The target is an RCK N-terminal domain-containing protein from Eubacteriales.

Target sequence: MPHNIRVAVIGEDEYVPRLVRAILDRQIIPAGNMFLSEQDKAAVEAAAGRGVQLCESSAAAVVNSEIVLVCASRREMGTELAPISQCTRGRTLVTICDSGAVDIAFVKERVVFGTEIIAATIHRGEDGGLYATYAIDDGVRLFLHQPCRDMVDALCR

Starting minibinder sequence: KRLTREEILIILEEMEEVAEEAEKEASGADLKMIRRMLSKVRFLLKRNNAGKELNQALLRNFIEFFMEYMSRFLRGHGHGHHRFKFYPLVYN

Folding the sequences together gives this model.
Amino acid sequence: MPHNIRVAVIGEDEYVPRLVRAILDRQIIPAGNMFLSEQDKAAVEAAAGRGVQLCESSAAAVVNSEIVLVCASRREMGTELAPISQCTRGRTLVTICDSGAVDIAFVKERVVFGTEIIAATIHRGEDGGLYATYAIDDGVRLFLHQPCRDMVDALCR
Amino acid sequence: KRLTREEILIILEEMEEVAEEAEKEASGADLKMIRRMLSKVRFLLKRNNAGKELNQALLRNFIEFFMEYMSRFLRGHGHGHHRFKFYPLVYN
């Protein structure tokens, strides 16, 4: 378990508060290792009183983090990636979207070279429950695979 | 200055050629990085040839990263300061 992994949560998708709460409630990372933009009101509200780090912008949150979780619809993913697209080199970027069209190729053309990419697709099962599937680019450091899966899977529970 | 589709083709084809030659000499971490850069070059070539619009800022960033990395790699393997024929297209 990486004990110093810092995580940025980015996006205004309806699932963002659920993701934030799930990660904190399950204690996947210490709350002090979570970085949010103060402009993302729903995420900030979901994390209120939990001791997360508030940054003035999404880019500020990203540059403080090793893992960046971006949660957005297919339609909005490009818009969400644009402000952080040049500051993700050397970081693991996990896109979380309910469409498989946001795949490795989609993200690769929208972020700076040297970004480690995981594309997580959220599915809804027969019972209405959520589950995730993952496409992991070849460059993602192995020790980050499970932490990234744990956080996205927590959204689904 | 926006790079035209023709300029992009010239730049990426030279980058591919340089990376393919470097791949023959590389090992360890350098080999992994060169292969990742080569994969990106081929991805961009495919999209450019299909008429897709490329993000100019990200493209320039990648080209500059490639030049810096490959210059250091080639110097470290006894090739001196490599000169990219496409250099004027990027900076002019």

All structures and outcomes here are computed predictions, not experimental measurements.

## Trial 1

Relative to the starting design, our first reference, does mutating binder serine 39 to lysine, alanine 57 to proline and glycine 76 to glutamine give tighter or looser binding?

Prediction: Neither; expected affinity is about the same, and the reference stays. Positions 39 and 76 have no lasting target contact before or after, and either residue at 57 only grazes target Gln86. Binder Phe43 loses contact with target Ala105 at no apparent cost.

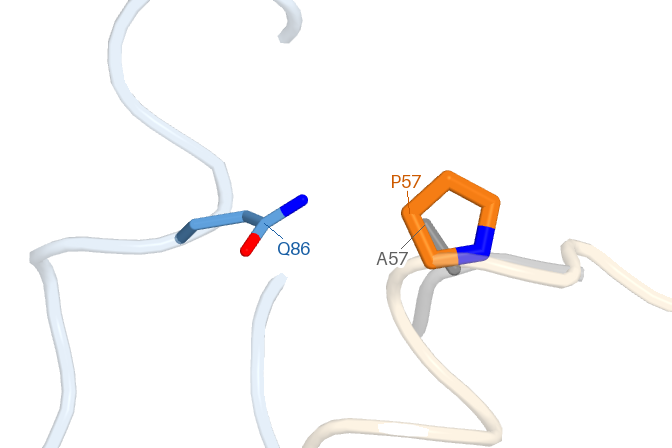
Alanine 57 to proline with target Gln86, showing the old side chain in gray, the new in orange and the target in blue. Here and below, any dashes link polar atoms that lie close in one sampled model; the text counts only contacts that most of the models share.

## Trial 2

How does a variant with valine 18 to isoleucine and arginine 36 to glutamine bind compared with the reference?

Prediction: It is modelled to bind about equally, and neither mutation is kept. Position 18 stays out of the interface. Gln36 rests against target Phe113 as the arginine does, suggesting that this contact needs no positive charge.

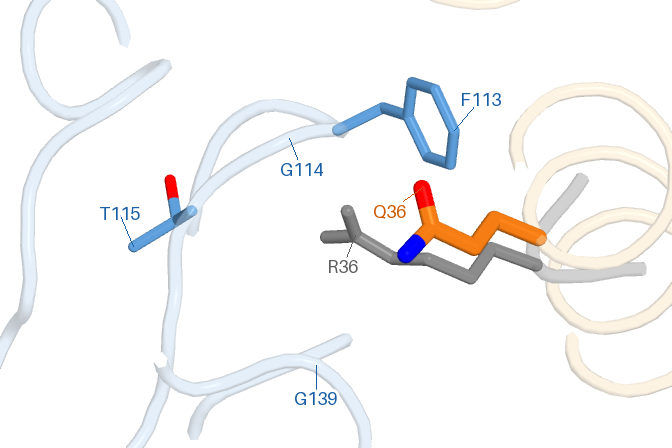
Arginine 36 to glutamine, with target Phe113, Gly114, Thr115 and Gly139.

## Trial 3

Does the binder lose or gain affinity with glutamate 7 to aspartate, isoleucine 10 to glutamate and arginine 36 to glutamine?

Prediction: No real gain or loss is expected, so the reference stands. Positions 7 and 10, in the binder's first helix, do not engage the target in either form, and Gln36 again preserves the contact with target Phe113.

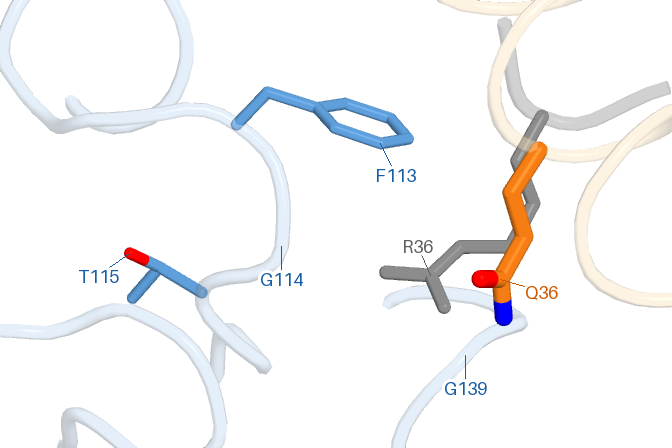
Arginine 36 to glutamine, with target Phe113, Gly114, Thr115 and Gly139.

## Trial 4

Do leucine 58 to valine and phenylalanine 65 to leucine compromise recognition of the target?

Prediction: Yes, modelled recognition suffers severely, and both are dropped. In the reference, Leu58 nestles among target Gln86, Arg110, Val111 and Val112, while Phe65 lies against target Arg89 and Phe113. Smaller side chains may leave these patches underfilled, but the variant cannot be placed reliably on the target.

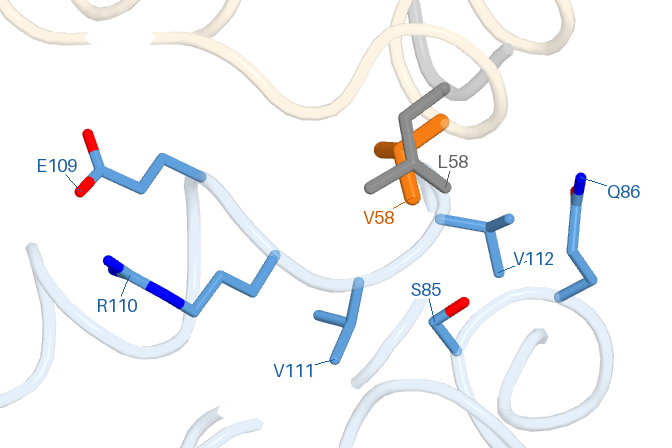
Leucine 58 to valine, with target Gln86, Arg110, Val111 and Val112.

## Trial 5

Is affinity gained or lost with arginine 47 to tyrosine and phenylalanine 62 to methionine?

Prediction: Much of the computed affinity is lost, and the reference stays. Tyrosine cannot reproduce the salt bridge from Arg47 to target Glu109, and methionine lacks the ring that Phe62 sets against target Phe113. Either loss could matter; no dependable complex emerges to show the new contacts.

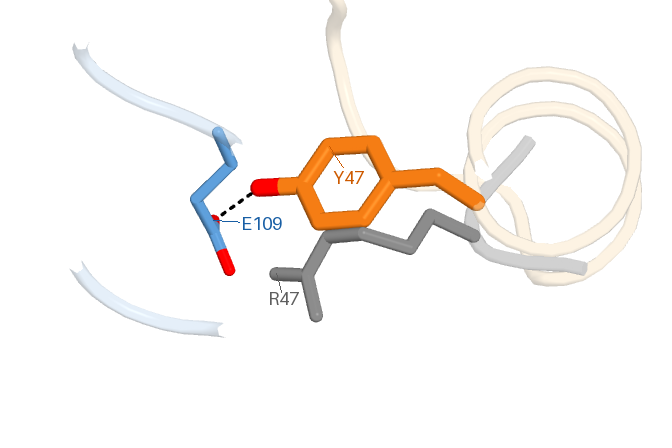
Arginine 47 to tyrosine, with target Glu109.

## Trial 6

True or false: would arginine 47 to lysine and alanine 57 to tyrosine boost affinity?

Prediction: False; expected affinity goes down, and neither is kept. Lys47 retains the packing and salt bridge with target Glu109, and Tyr57 leans on target Gln86, which alanine only brushes. These contacts do not explain the decline.

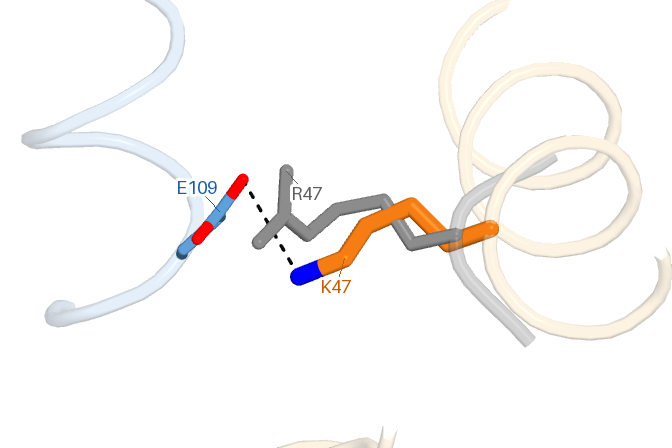
Arginine 47 to lysine, with target Glu109.

## Trial 7

Is a variant with methionine 33 to phenylalanine and leucine 58 to histidine a tighter or a looser binder?

Prediction: Far looser in the model, so the reference holds. Met33 normally touches target Phe113, and Leu58 sits against the target patch around Val111. The variant's position is uncertain, but a rigid ring at 33 might crowd the site, and polar histidine may replace leucine poorly.

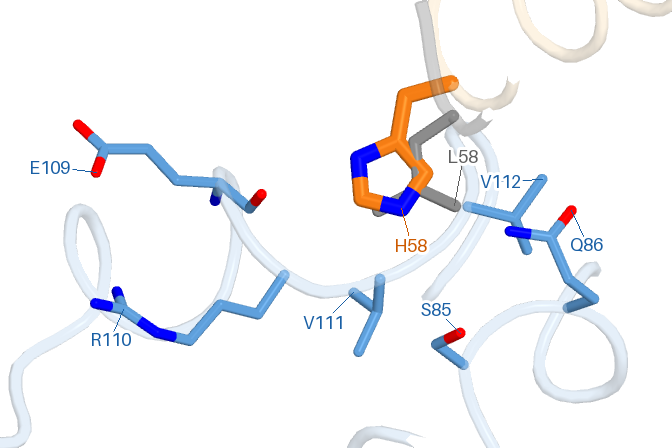
Leucine 58 to histidine, with target Gln86, Arg110, Val111 and Val112.

## Trial 8

How does binding compare with the reference after mutating arginine 36 to glutamate and phenylalanine 65 to tyrosine?

Prediction: Weaker binding is expected, and the pair is set aside. Glu36 still meets target Phe113, and Tyr65 still meets target Arg89 and Phe113, so the contacts offer no explanation. The charge reversal at 36 is a possible cause, though it is not tested alone.

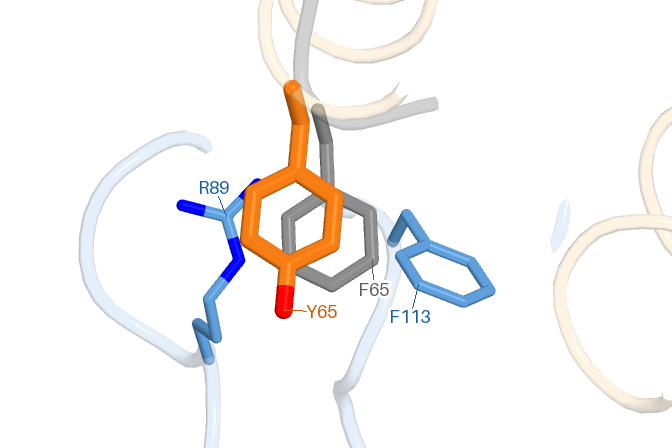
Phenylalanine 65 to tyrosine, with target Arg89 and Phe113.

## Trial 9

Does the binder lose or gain affinity with methionine 37 to tyrosine and lysine 40 to aspartate?

Prediction: It is expected to lose a great deal, and the reference stays. Both original residues press on target Phe113, and Lys40 also hydrogen-bonds to the backbone of target Lys108. No trustworthy complex results. Tyrosine may be too bulky at 37, while short, acidic aspartate probably offers neither the packing nor the hydrogen bond.

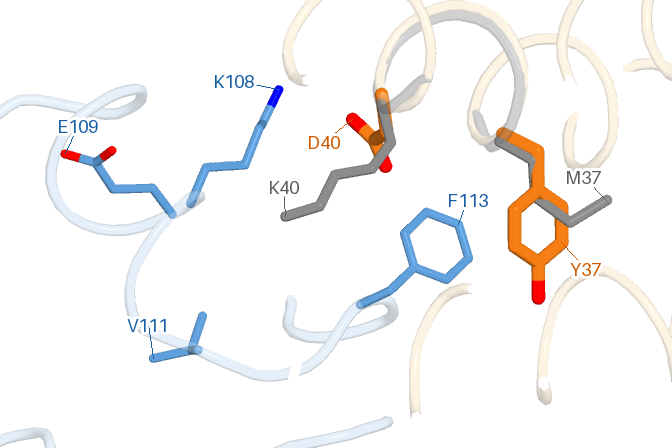
Lysine 40 to aspartate and methionine 37 to tyrosine, overlaid on the reference pose, with target Lys108 and Phe113.

## Trial 10

Do serine 39 to lysine and lysine 40 to tyrosine compromise recognition?

Prediction: No, modelled recognition improves greatly, and this variant becomes the reference. Where serine has no stable partner, Lys39 forms a salt bridge with target Asp138. Tyr40 gives up the backbone hydrogen bond to target Lys108 and packs against that residue instead, while still touching target Phe113. Binder Leu58 also picks up target Ser85.

A broad ring plausibly suits both the target's phenyl ring and the hydrocarbon stem of its lysine. Lys39 makes no bridge in trial 1, so it may depend on its new neighbor, and neither mutation can take sole credit.

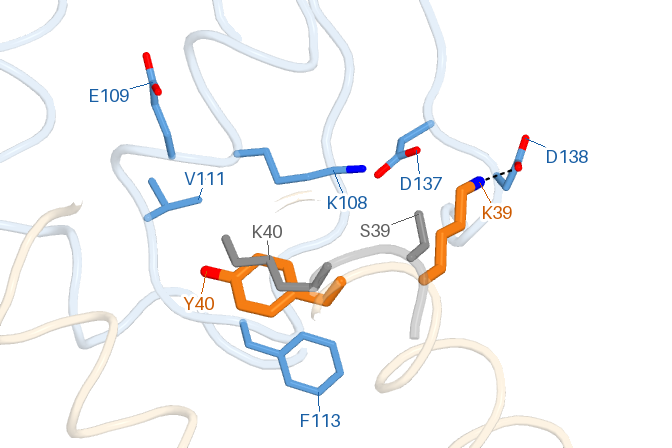
Lysine 40 to tyrosine and serine 39 to lysine, with target Lys108, Phe113 and Asp138.

## Trial 11

Is affinity gained or lost with methionine 33 to valine, leucine 58 to glutamine and phenylalanine 65 to glutamate?

Prediction: Computed affinity falls steeply, and none is kept. The mutations shorten one partner of target Phe113, make another acidic, and put a polar amide in place of the leucine facing target Val111 and Val112. Lost hydrophobic packing is a likely cause, although the new contacts are unresolved.

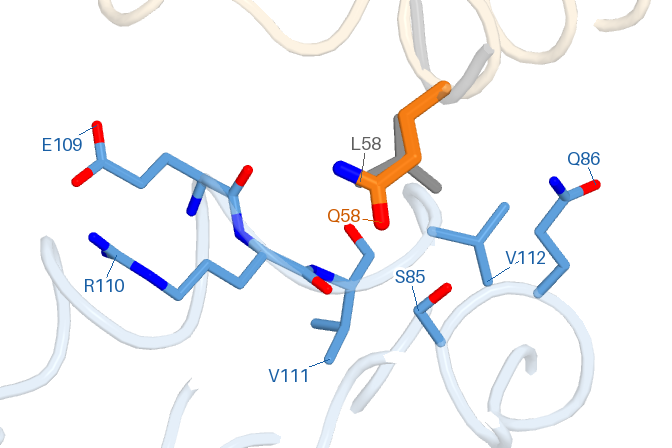
Leucine 58 to glutamine, overlaid on the reference pose, with target Ser85, Arg110, Val111 and Val112.

## Trial 12

True or false: would arginine 36 to glutamine, arginine 60 to tyrosine and phenylalanine 65 to tyrosine boost affinity?

Prediction: True, expected affinity goes up, and all three enter the new reference. Gln36 keeps target Phe113, Tyr65 keeps target Arg89 and Phe113, and neither residue at 60 has a lasting target contact, so the contacts leave the gain unexplained.

Removing two arginines might ease repulsion from the target's basic residues. Still, Gln36 appears earlier in neutral variants and Tyr65 in a poorer one, so no single mutation earns the credit.

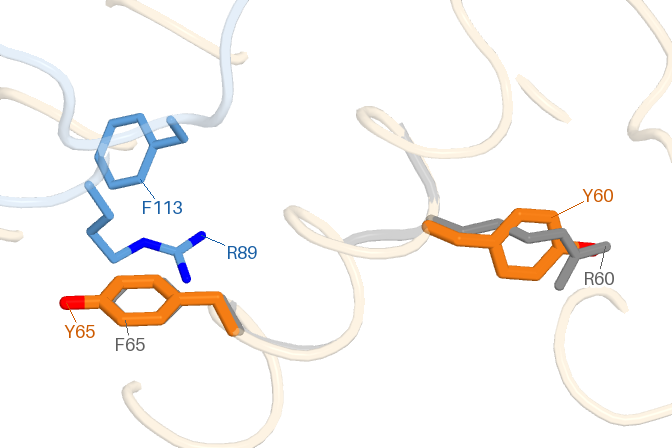
Phenylalanine 65 to tyrosine and arginine 60 to tyrosine, with target Arg89 and Phe113.

## Trial 13

Do lysine 39 to arginine and asparagine 61 to phenylalanine make a tighter or a looser binder?

Prediction: Much looser in the model, and the reference stays. Asn61 hydrogen-bonds to target Arg89 and touches target Val112; phenylalanine adds bulk and cannot make that bond. Arginine could in principle keep the bridge from 39 to target Asp138, but without a reliable complex, either mutation may be responsible.

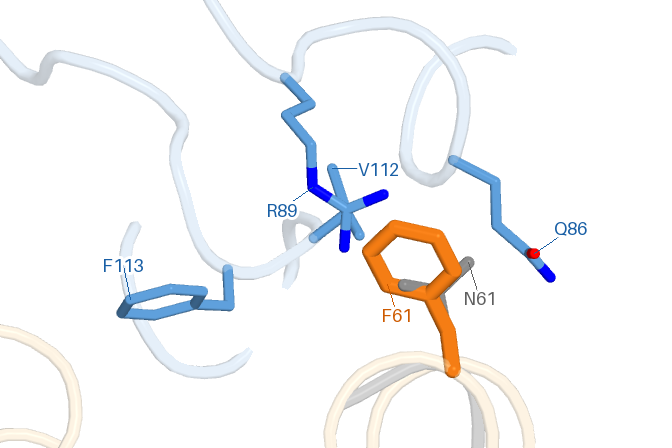
Asparagine 61 to phenylalanine, overlaid on the reference pose, with target Gln86, Arg89, Val112 and Phe113.

## Trial 14

How does a variant with tyrosine 40 to glutamate, phenylalanine 43 to tryptophan and leucine 58 to histidine bind?

Prediction: It is modelled to bind far more weakly, with no clear placement, and is discarded. Glutamate removes the ring lying on target Lys108 and Phe113. Tryptophan may overfill the space Phe43 occupies beside target Ala105, Lys108 and Glu109, and histidine again brings polarity to the site of Leu58. Their effects cannot be separated.

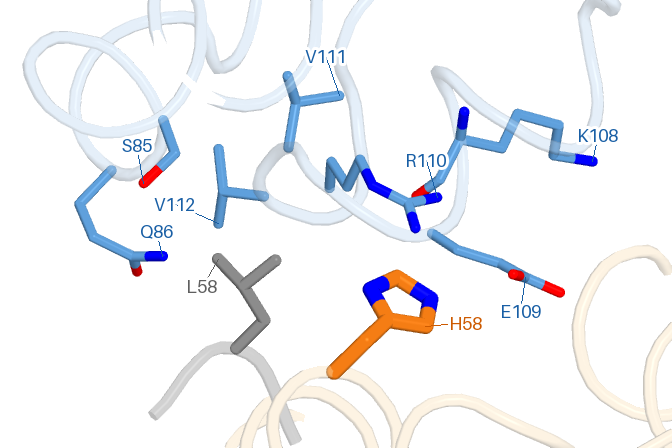
Leucine 58 to histidine, with target Ser85, Gln86, Arg110, Val111 and Val112.

## Trial 15

Does the binder lose or gain affinity with lysine 39 to phenylalanine and leucine 58 to isoleucine?

Prediction: It is expected to lose affinity, so the reference holds. Phe39 forfeits the salt bridge to target Asp138 and only skims target Lys108. Ile58 keeps the leucine's partners except target Gln86, which now hydrogen-bonds to binder Asn61. The missing bridge is a plausible cause, though the altered branching at 58 may contribute.

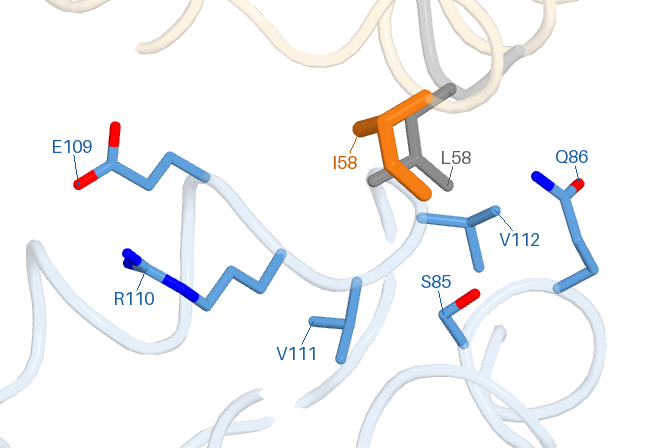
Leucine 58 to isoleucine, with target Ser85, Gln86, Arg110, Val111 and Val112.

## Trial 16

Do methionine 33 to glutamine and phenylalanine 62 to aspartate compromise recognition?

Prediction: Yes, computed recognition is badly compromised, and neither is kept. Met33 and Phe62 both give target Phe113 a nonpolar surface to rest on. An amide and a carboxylate probably suit that ring poorly, though the variant yields no convincing bound structure.

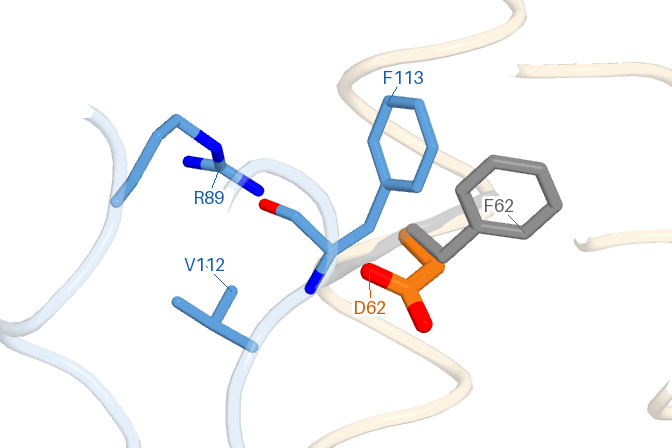
Phenylalanine 62 to aspartate, overlaid on the reference pose, with target Arg89, Val112 and Phe113.

## The final design

The best design comes from trial 12 and is predicted to bind far better than the start. It carries serine 39 to lysine and lysine 40 to tyrosine from trial 10, plus arginine 36 to glutamine, arginine 60 to tyrosine and phenylalanine 65 to tyrosine.

Final sequence: KRLTREEILIILEEMEEVAEEAEKEASGADLKMIRQMLKYVRFLLKRNNAGKELNQALLYNFIEYFMEYMSRFLRGHGHGHHRFKFYPLVYN

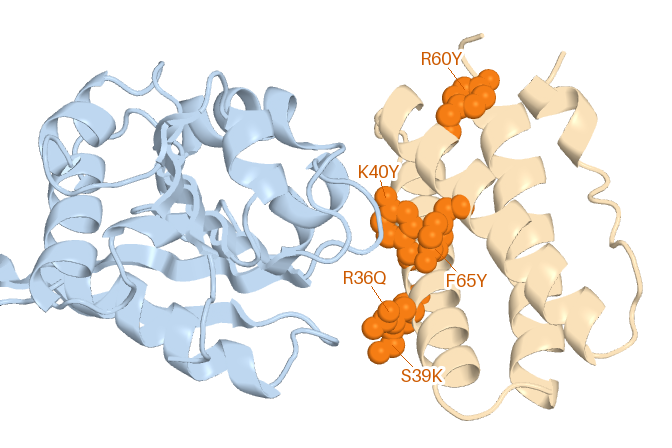
The final complex, with the target in pale blue, the binder in pale orange and side chains that differ from the start as orange spheres.

## What the target wants

The predictions favor a largely nonpolar cradle for the target's loop residue Phe113, built from the binder's second and third helices. It uses methionines at 33 and 37 and aromatic rings at 40, 62 and 65, with glutamine or arginine at 36. They also favor leucine at binder position 58, against target Ser85, Gln86 and Arg110 to Val112, and phenylalanine at 43, against target Ala105, Lys108 and Glu109.

Around this packing, the favored design pairs binder Lys39 with target Asp138, binder Arg47 with target Glu109, and binder Asn61 with target Arg89. Lys39 and Tyr40 together bring the largest predicted gain.

Because every trial combines mutations, the cautions are inferences. The predictions favor avoiding acidic residues around target Phe113, smaller or polar side chains at binder position 58, and aromatic replacements for the binder's polar contacts at 39, 47 and 61. Added bulk at binder positions 33, 37 and 43 likewise appears only in variants predicted to fare far worse.